Engineer: The target is the EthD domain-containing protein from Auricularia subglabra.

Target sequence: MPQLVKLSLYIKRKEGVSMEFFHKHWSGEHAKIIMGLPIAQKVLVKYCQYHVNSQQLAALSAITKPVHFDGVAEFWGRSYEDLAAFISDPEFIRLVWPDGEKFLDTAASEAFIGYEAVKHEVKVESEM

Starting minibinder: LMELAAMMWNNFAMYLIYLGKAERAKDPREREELLEKAERAYENYRRVHEEYRRRRREEEARQ

Structure prediction before any mutation:
Amino acid sequence: MPQLVKLSLYIKRKEGVSMEFFHKHWSGEHAKIIMGLPIAQKVLVKYCQYHVNSQQLAALSAITKPVHFDGVAEFWGRSYEDLAAFISDPEFIRLVWPDGEKFLDTAASEAFIGYEAVKHEVKVESEM
Amino acid sequence: LMELAAMMWNNFAMYLIYLGKAERAKDPREREELLEKAERAYENYRRVHEEYRRRRREEEARQ
């Protein structure tokens, strides 16, 4: 099986936007816009959001230098070209980017490309 | 600002395309040339991103 390529977008909350609104809007409406794009349905294998816990970030500063991002948008594709098509799609730019400007510091975003090497994984079933 | 955002992501897409081509290249010289093209596309992405940041700040300052 070919190794999946991962595009990571490190994002920062826009000044004046609450942490609550940032996480809620990103997880809800923003994600819905992305998954509504035909290109996303065509090329993305997986889409995840890593939501930074800001309270725990302060605790980590005594041990390591904390990162200055509020989240990571994570997109997996079958090739570099598939992810290129996703990020440069006219509808991504027209619909996703302006929505991001409502709650993200788009100027502070950083994009990275790579792959994920899973070293351990166990299915975790939901329990009540 | 939409035009700059489009230009920014188009350059990042070119970076990804050159990386994909370099990964498949069999000839080490061809691979190195493709990686240099990828680096230039990434530099263009960073330059346009900085221009986007600058113009965004200027527009916000007018209010």
């Amino acid at each position: 099986m070919p190794q999946l390529v991962k595009l990571s977008l490190y994002i920062k909350r826009k000044e004046g936007v609450s942490m609550e609104f940032f996480h809620k809007h990103w997880s809800g409406e923003h994600a819905k816009i992305i998954m509504g794009l035909p290109i996303a349905q065509k090329v993305l294998v997986k889409y995840c959001q890593y939501h930074v816990n800001s309270q725990q970030l302060a605790a980590l500063s005594a041990i390591t230098k904390p990162v200055h991002f509020d989240g990571v948008a994570e997109f997996w594709g079958r090739s570099y070209e598939d992810l290129a098509a996703f990020i440069s799609d006219p509808e991504f730019i027209r619909l996703v980017w302006p929505d991001g400007e409502k709650f993200l510091d788009t100027a502070a975003s950083e994009a990275f490309i790579g792959y994920e090497a899973v070293k351990h994984e166990v299915k975790v079933e939901s329990e009540m | 600002l939409m035009e700059l955002a489009a230009m920014m992501w188009n350059n990042f897409a070119m970076y990804l395309i050159y990386l994909g081509k370099a990964e498949r290249a069999k000839d080490p010289r061809e691979r190195e040339e493709l990686l240099e093209k990828a680096e230039r596309a990434y530099e263009n992405y960073r330059r346009v991103h900085e221009e986007y940041r600058r113009r965004r700040r200027e527009e916000e300052a007018r209010q």

All structures and binding outcomes here are computed predictions, not measurements.

Could W9V+Y45L give the binder a tighter hold? Its Trp9 rests against target Leu9, Ile87, Trp97 and Ala111, while its Tyr45 grazes Ala111.

Analyst: No, the predicted hold is far looser, so the starting design remains the current lead. Val9 reaches only target Ile93 and Trp97, and Leu45 makes no lasting contact. Valine may be too small for this hydrophobic patch, though either mutation could be responsible.

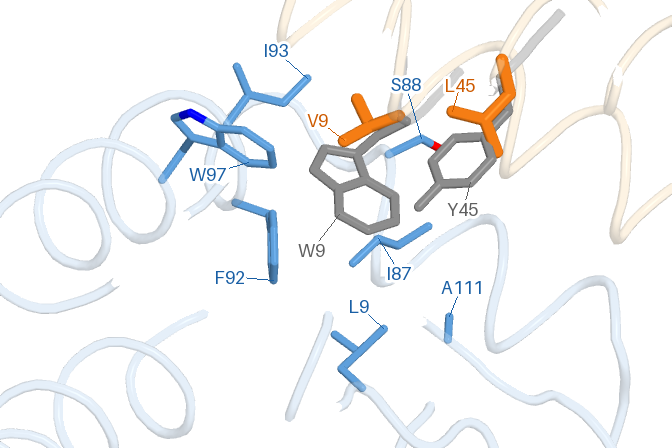
W9V+Y45L near target Ile87, Trp97 and Ala111, with old side chains gray, new ones orange and target residues blue. In every panel, a dashed line is a polar contact in that particular model; the discussion ignores those that don't recur across predictions.

Engineer: Binder Leu16 touches target Tyr80, Leu83, Ala84 and Ile113. Where does L16Y land relative to the current lead?

Analyst: Far below it in predicted binding. Tyr16 hydrogen-bonds to the target's Ile113 backbone and reaches Phe112, but leaves Leu83 and Ala84. Binder Tyr15 and Leu19 also lose contacts, suggesting the larger ring disturbs the helix's fit.

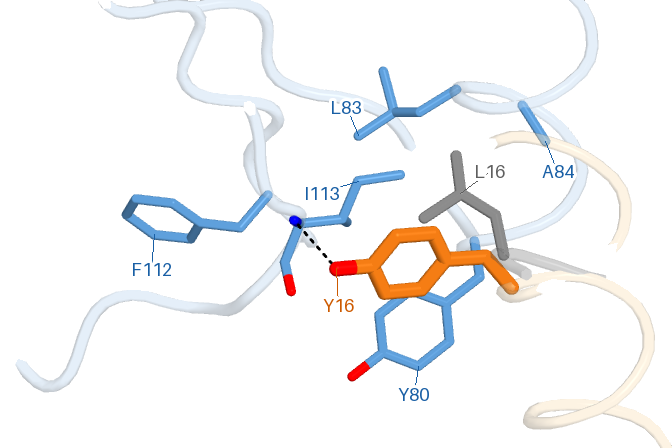
L16Y beside target Tyr80, Leu83, Ala84, Phe112 and Ile113.

Engineer: What consequence does W9L have, replacing the binder's tryptophan on that patch around target Ile87 and Trp97?

Analyst: Essentially none for predicted binding. Leu9 settles against target Phe92 and Trp97, so a sizeable aliphatic side chain can apparently stand in for the ring. The current lead keeps tryptophan.

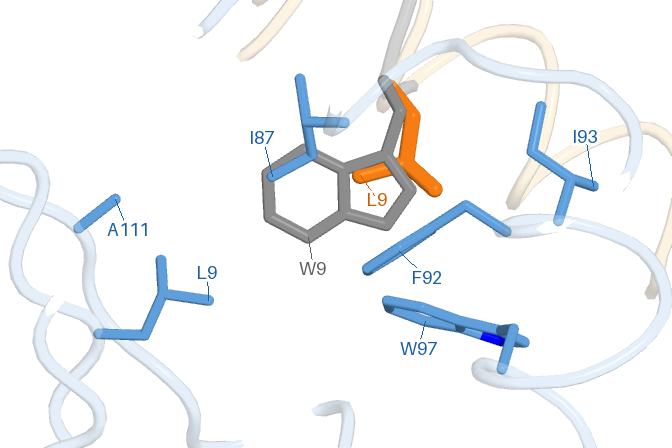
W9L among target Leu9, Ile87, Phe92 and Trp97.

Engineer: Binder Glu23 only brushes target Tyr80. Tell me plainly whether E23I helps or harms.

Analyst: Neither, really, in the prediction. Ile23 leans on Tyr80, but the added contact brings no evident benefit, and the mutation is left behind.

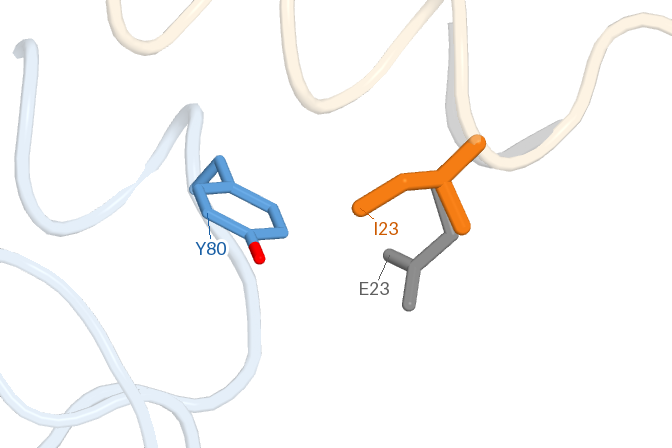
E23I next to target Tyr80.

Engineer: Binder Phe12 contacts target Leu7 and Ala111, binder Ala13 meets target Ala84, and binder His49 hydrogen-bonds to the target's Ala107 backbone. With F12Y+A13L+H49L, is binding predicted to drop?

Analyst: Yes, steeply. No reliable bound arrangement emerges, so there are no new contacts to explain the drop or single out a mutation.

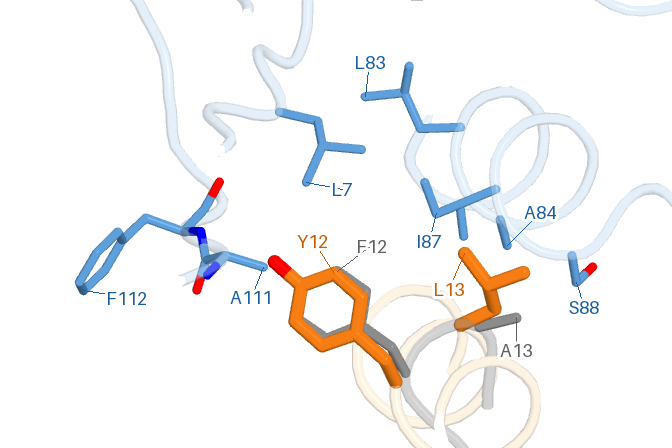
A13L and F12Y laid onto the earlier design's pose, near target Leu7, Ala84, Ile87 and Ala111.

Engineer: Identify the impact of A6V+Y52F. Binder Ala6 touches target Ile93, and binder Tyr52 hydrogen-bonds to target Trp97, Glu101 and Thr106.

Analyst: Predicted strength is about the same, so neither is kept. Val6 still touches Ile93, while Phe52 loses the hydrogen bonds but lies against target Trp97, Thr106 and Ala107. The ring may matter more than its hydroxyl.

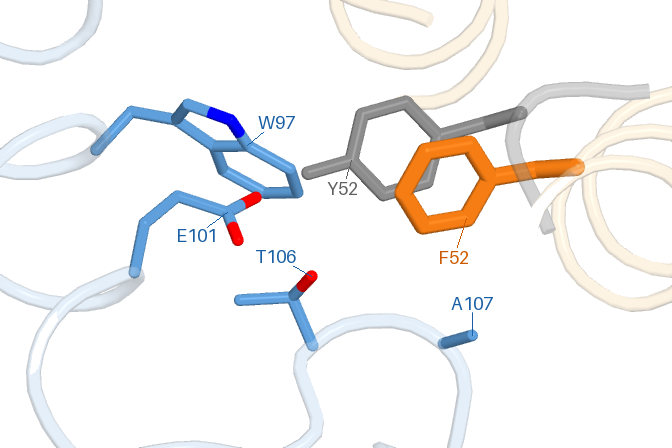
Y52F with target Trp97, Glu101, Thr106 and Ala107.

Engineer: Could F12Y+G20T tighten the hold? Binder Phe12 sits on target Leu7 and Ala111, and binder Gly20 skims target Tyr80 and Glu81.

Analyst: No, the modelled hold is much looser. Tyr12 keeps both contacts and adds target Ile87, and Thr20 meets Glu81, so the contacts don't explain it. Threonine might crowd the space glycine leaves, but its effect isn't isolated.

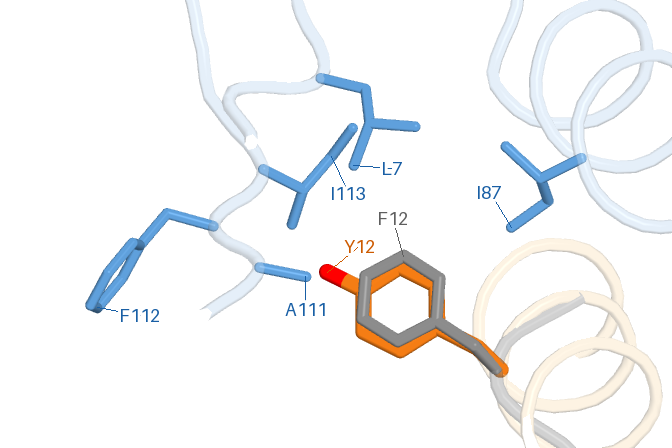
F12Y near target Leu7, Ile87 and Ala111.

Engineer: Binder Leu34 has no stable target contact, while His49 bonds to the target's Ala107 backbone. Where does L34Y+H49R land?

Analyst: Above the current lead in predicted binding, so both mutations carry forward. Arg49 forms a salt bridge with target Glu110, and Tyr34 stays off the interface. Pairing a long positive side chain with that acid is the likelier cause, although the mutations come together.

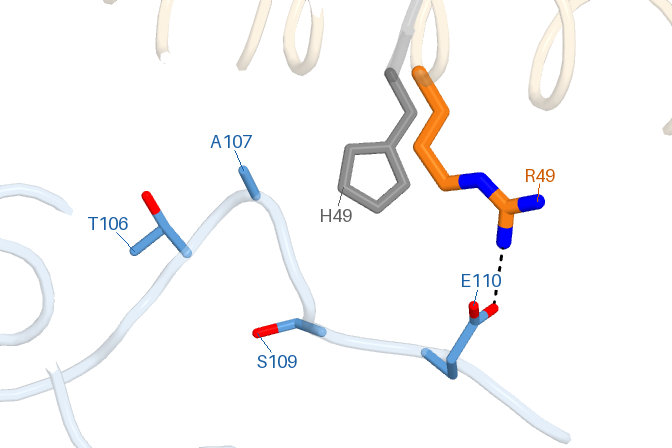
H49R near target Ala107, Ser109 and Glu110.

Engineer: Binder Arg56 lies close to target Lys14, another positive charge. What consequence does R56K have?

Analyst: Predicted binding becomes stronger, and this variant becomes the current lead. Lys56 rests on target Ala107 and no longer sits near Lys14. Since the charge is unchanged, better placement probably eases repulsion, even though binder Glu60 now approaches the like-charged target Asp105.

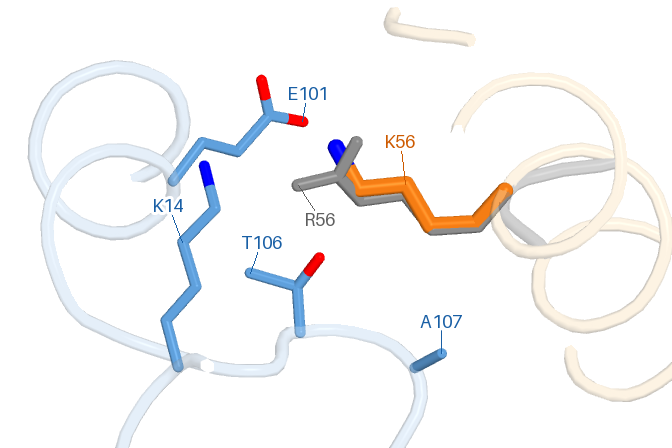
R56K with target Lys14, Glu101, Thr106 and Ala107.

Engineer: Binder Ala5 touches target Trp97, and binder Glu23 grazes target Tyr80. Binder Arg53 now bonds to the target's Ala107 and Ser109 backbone and pairs with Glu110. Does A5V+E23D+R53H help or harm?

Analyst: It helps predicted binding, and all three join the current lead. Val5 spans target Ile93 and Trp97, Asp23 rests on Tyr80, and His53 hydrogen-bonds to the target's Thr106 backbone. Binder Arg46 and Arg49 pick up the salt bridge and backbone bonds that Arg53 gives up, though binder Trp9 and Tyr52 shed some contacts. Fuller packing at position 5 and the rearranged polar network may both contribute.

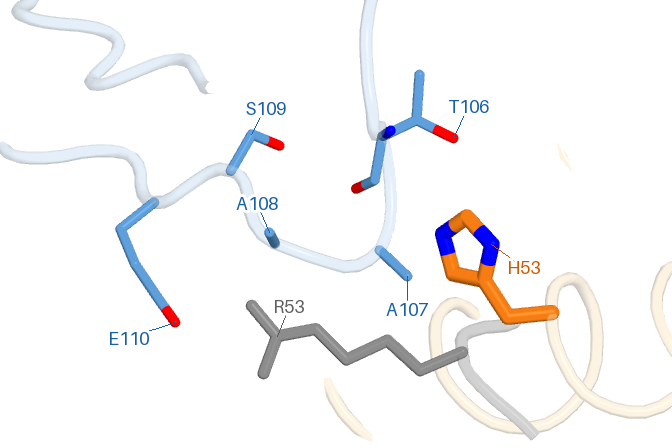
R53H along target Thr106 through Glu110.

Engineer: Binder Phe12 now contacts target Leu7, Ile87 and Ala111, with binder Ala13 on target Ala84. Assume F12Y+A13S is introduced. Is binding predicted to drop?

Analyst: No, it's predicted to stay level, and the current lead stands. Tyr12 keeps those contacts, and Ser13 hydrogen-bonds to target Ser88 and the Ala84 backbone. Tyrosine's tolerance here hints that its companion mutations caused the earlier drops, though the surrounding design has changed.

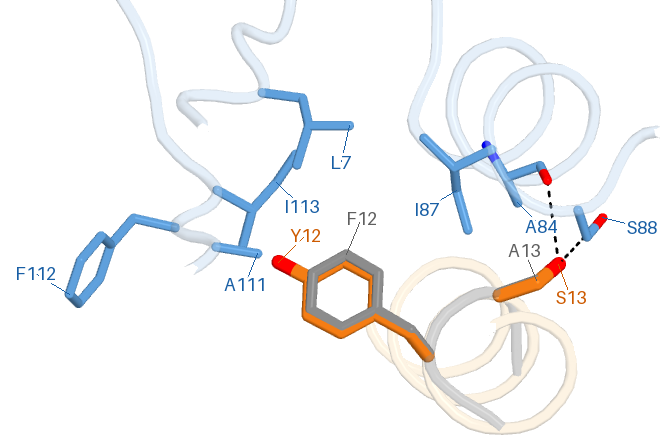
F12Y+A13S near target Leu7, Ala84, Ile87, Ser88 and Ala111.

Engineer: Binder Ala6 sits against target Ile93. Identify the impact of A6F.

Analyst: Computed binding strength is largely unaffected, so alanine stays. Phe6 extends to target Pro90 and Arg94 as well as Ile93. There seems to be room for bulk here, but little reward.

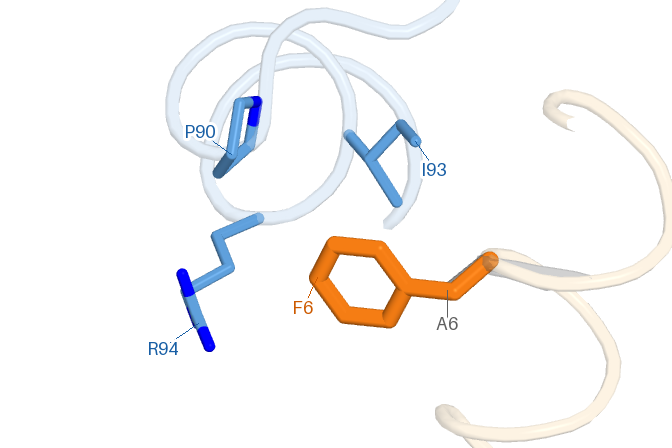
A6F beside target Pro90, Ile93 and Arg94.

Engineer: Could M8Y+W9N+R24Y give a tighter hold? Binder Met8 touches target Trp97, binder Trp9 covers target Ile87, Ile93 and Trp97, and binder Arg24 pairs with target Glu81.

Analyst: No, a far looser one is predicted. Tyr8 retains Trp97, but Asn9 trades its packing for a hydrogen bond to the Ile87 backbone, and Tyr24 loses the salt bridge. A small polar residue on a hydrophobic patch is a plausible cost, possibly compounded by the missing charge pair.

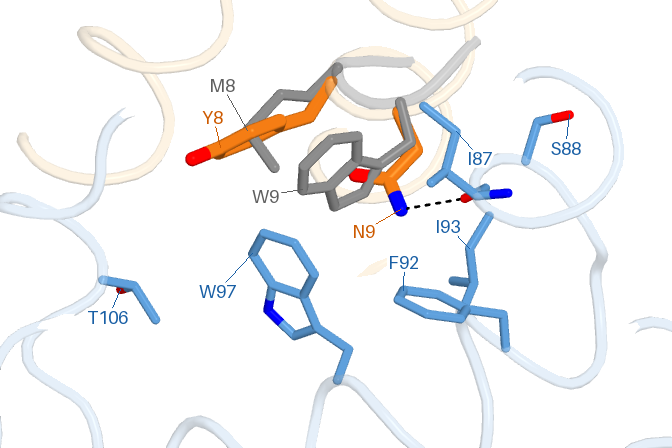
W9N and M8Y near target Ile87, Ile93 and Trp97.

Engineer: Binder His53 bonds to the target's Thr106 backbone and lies against Thr106 and Ala107. Where does H53S land relative to the current lead?

Analyst: Below it in predicted binding. Ser53 scarcely reaches Ala107, and the hydrogen bond disappears. Serine is probably too short to engage this target segment.

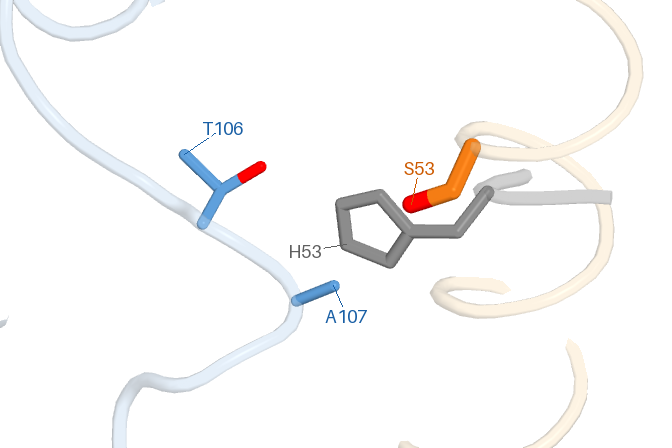
H53S beside target Thr106 and Ala107.

Engineer: Binder Ile17 contacts target Ala84, and binder Arg24 pairs with target Glu81. What consequence does I17Q+R24K have?

Analyst: Predicted binding is essentially unchanged, and neither is kept. Lys24 preserves the salt bridge, suggesting either positive residue serves. Gln17 only skims the target, and binder Arg49 loses its bridge to target Glu110, without evident net cost.

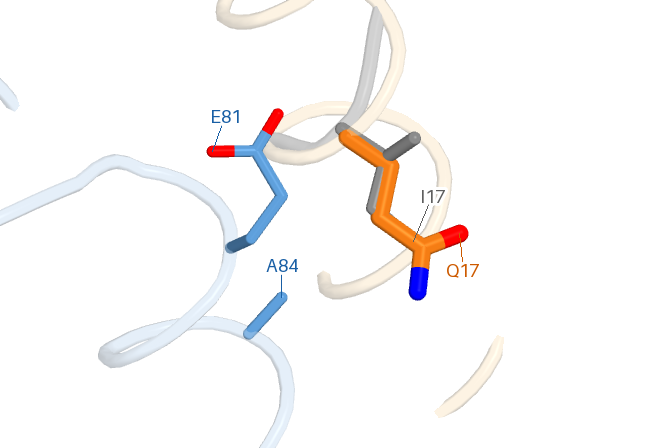
I17Q near target Glu81 and Ala84.

Engineer: Binder Asp23 rests on target Tyr80, while binder Arg24 and Arg46 pair with target Glu81 and Glu110, respectively. Does D23S+R24L+R46Q help or harm?

Analyst: It harms predicted binding. Ser23 hardly meets Tyr80, and Leu24 and Gln46 make no lasting contact. Binder Arg49 also lets go of Glu110, and binder Leu16 of Tyr80. Leaving both acids unpaired probably contributes, though no single mutation can be blamed.

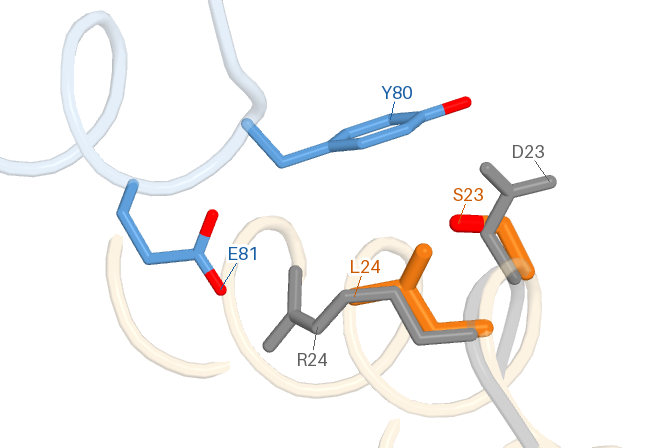
D23S and R24L beside target Tyr80 and Glu81.

Engineer: Which design is best overall?

Analyst: The one carrying A5V+E23D+L34Y+H49R+R53H+R56K. It is predicted to bind far better than the start, with a confidently modelled interface.

Final sequence: LMELVAMMWNNFAMYLIYLGKADRAKDPREREEYLEKAERAYENYRRVREEYHRRKREEEARQ

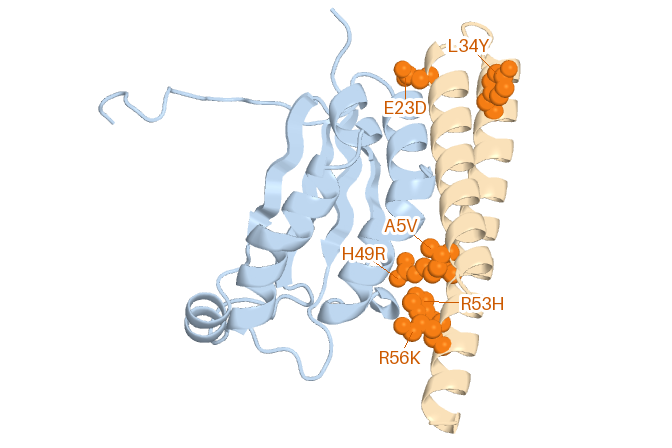
The final complex, with the target pale blue, the binder pale orange and side chains that differ from the start as orange spheres.

Engineer: What does this target want from a binder?

Analyst: The predictions favor a hydrophobic face on the binder's first helix. Its Met2, Val5, Ala6, Met8 and Trp9 gather around target Ile93 and Trp97. Position 9 suits tryptophan or leucine, position 12 holds an aromatic ring against target Leu7, Ile87 and Ala111, and position 16 suits leucine between target Tyr80 and Ile113.

Around that face, they favor positive residues at binder 24 for target Glu81, and at 46 and 49 for target Glu110. Binder 52 offers a ring to target Trp97, and 53 needs enough reach to meet the target backbone, as histidine has. Lysine is preferred to arginine at binder 56, where it ends up paired with target Glu101.

They disfavor tyrosine at binder 16 and serine at 53. Less certainly, because the mutations come in groups, they warn against small or polar residues at 9, extra bulk at 13 or 20, and removing the positive charges at 24 and 46 together. Added hydrophobic contact at 6 or 23 brings no predicted gain.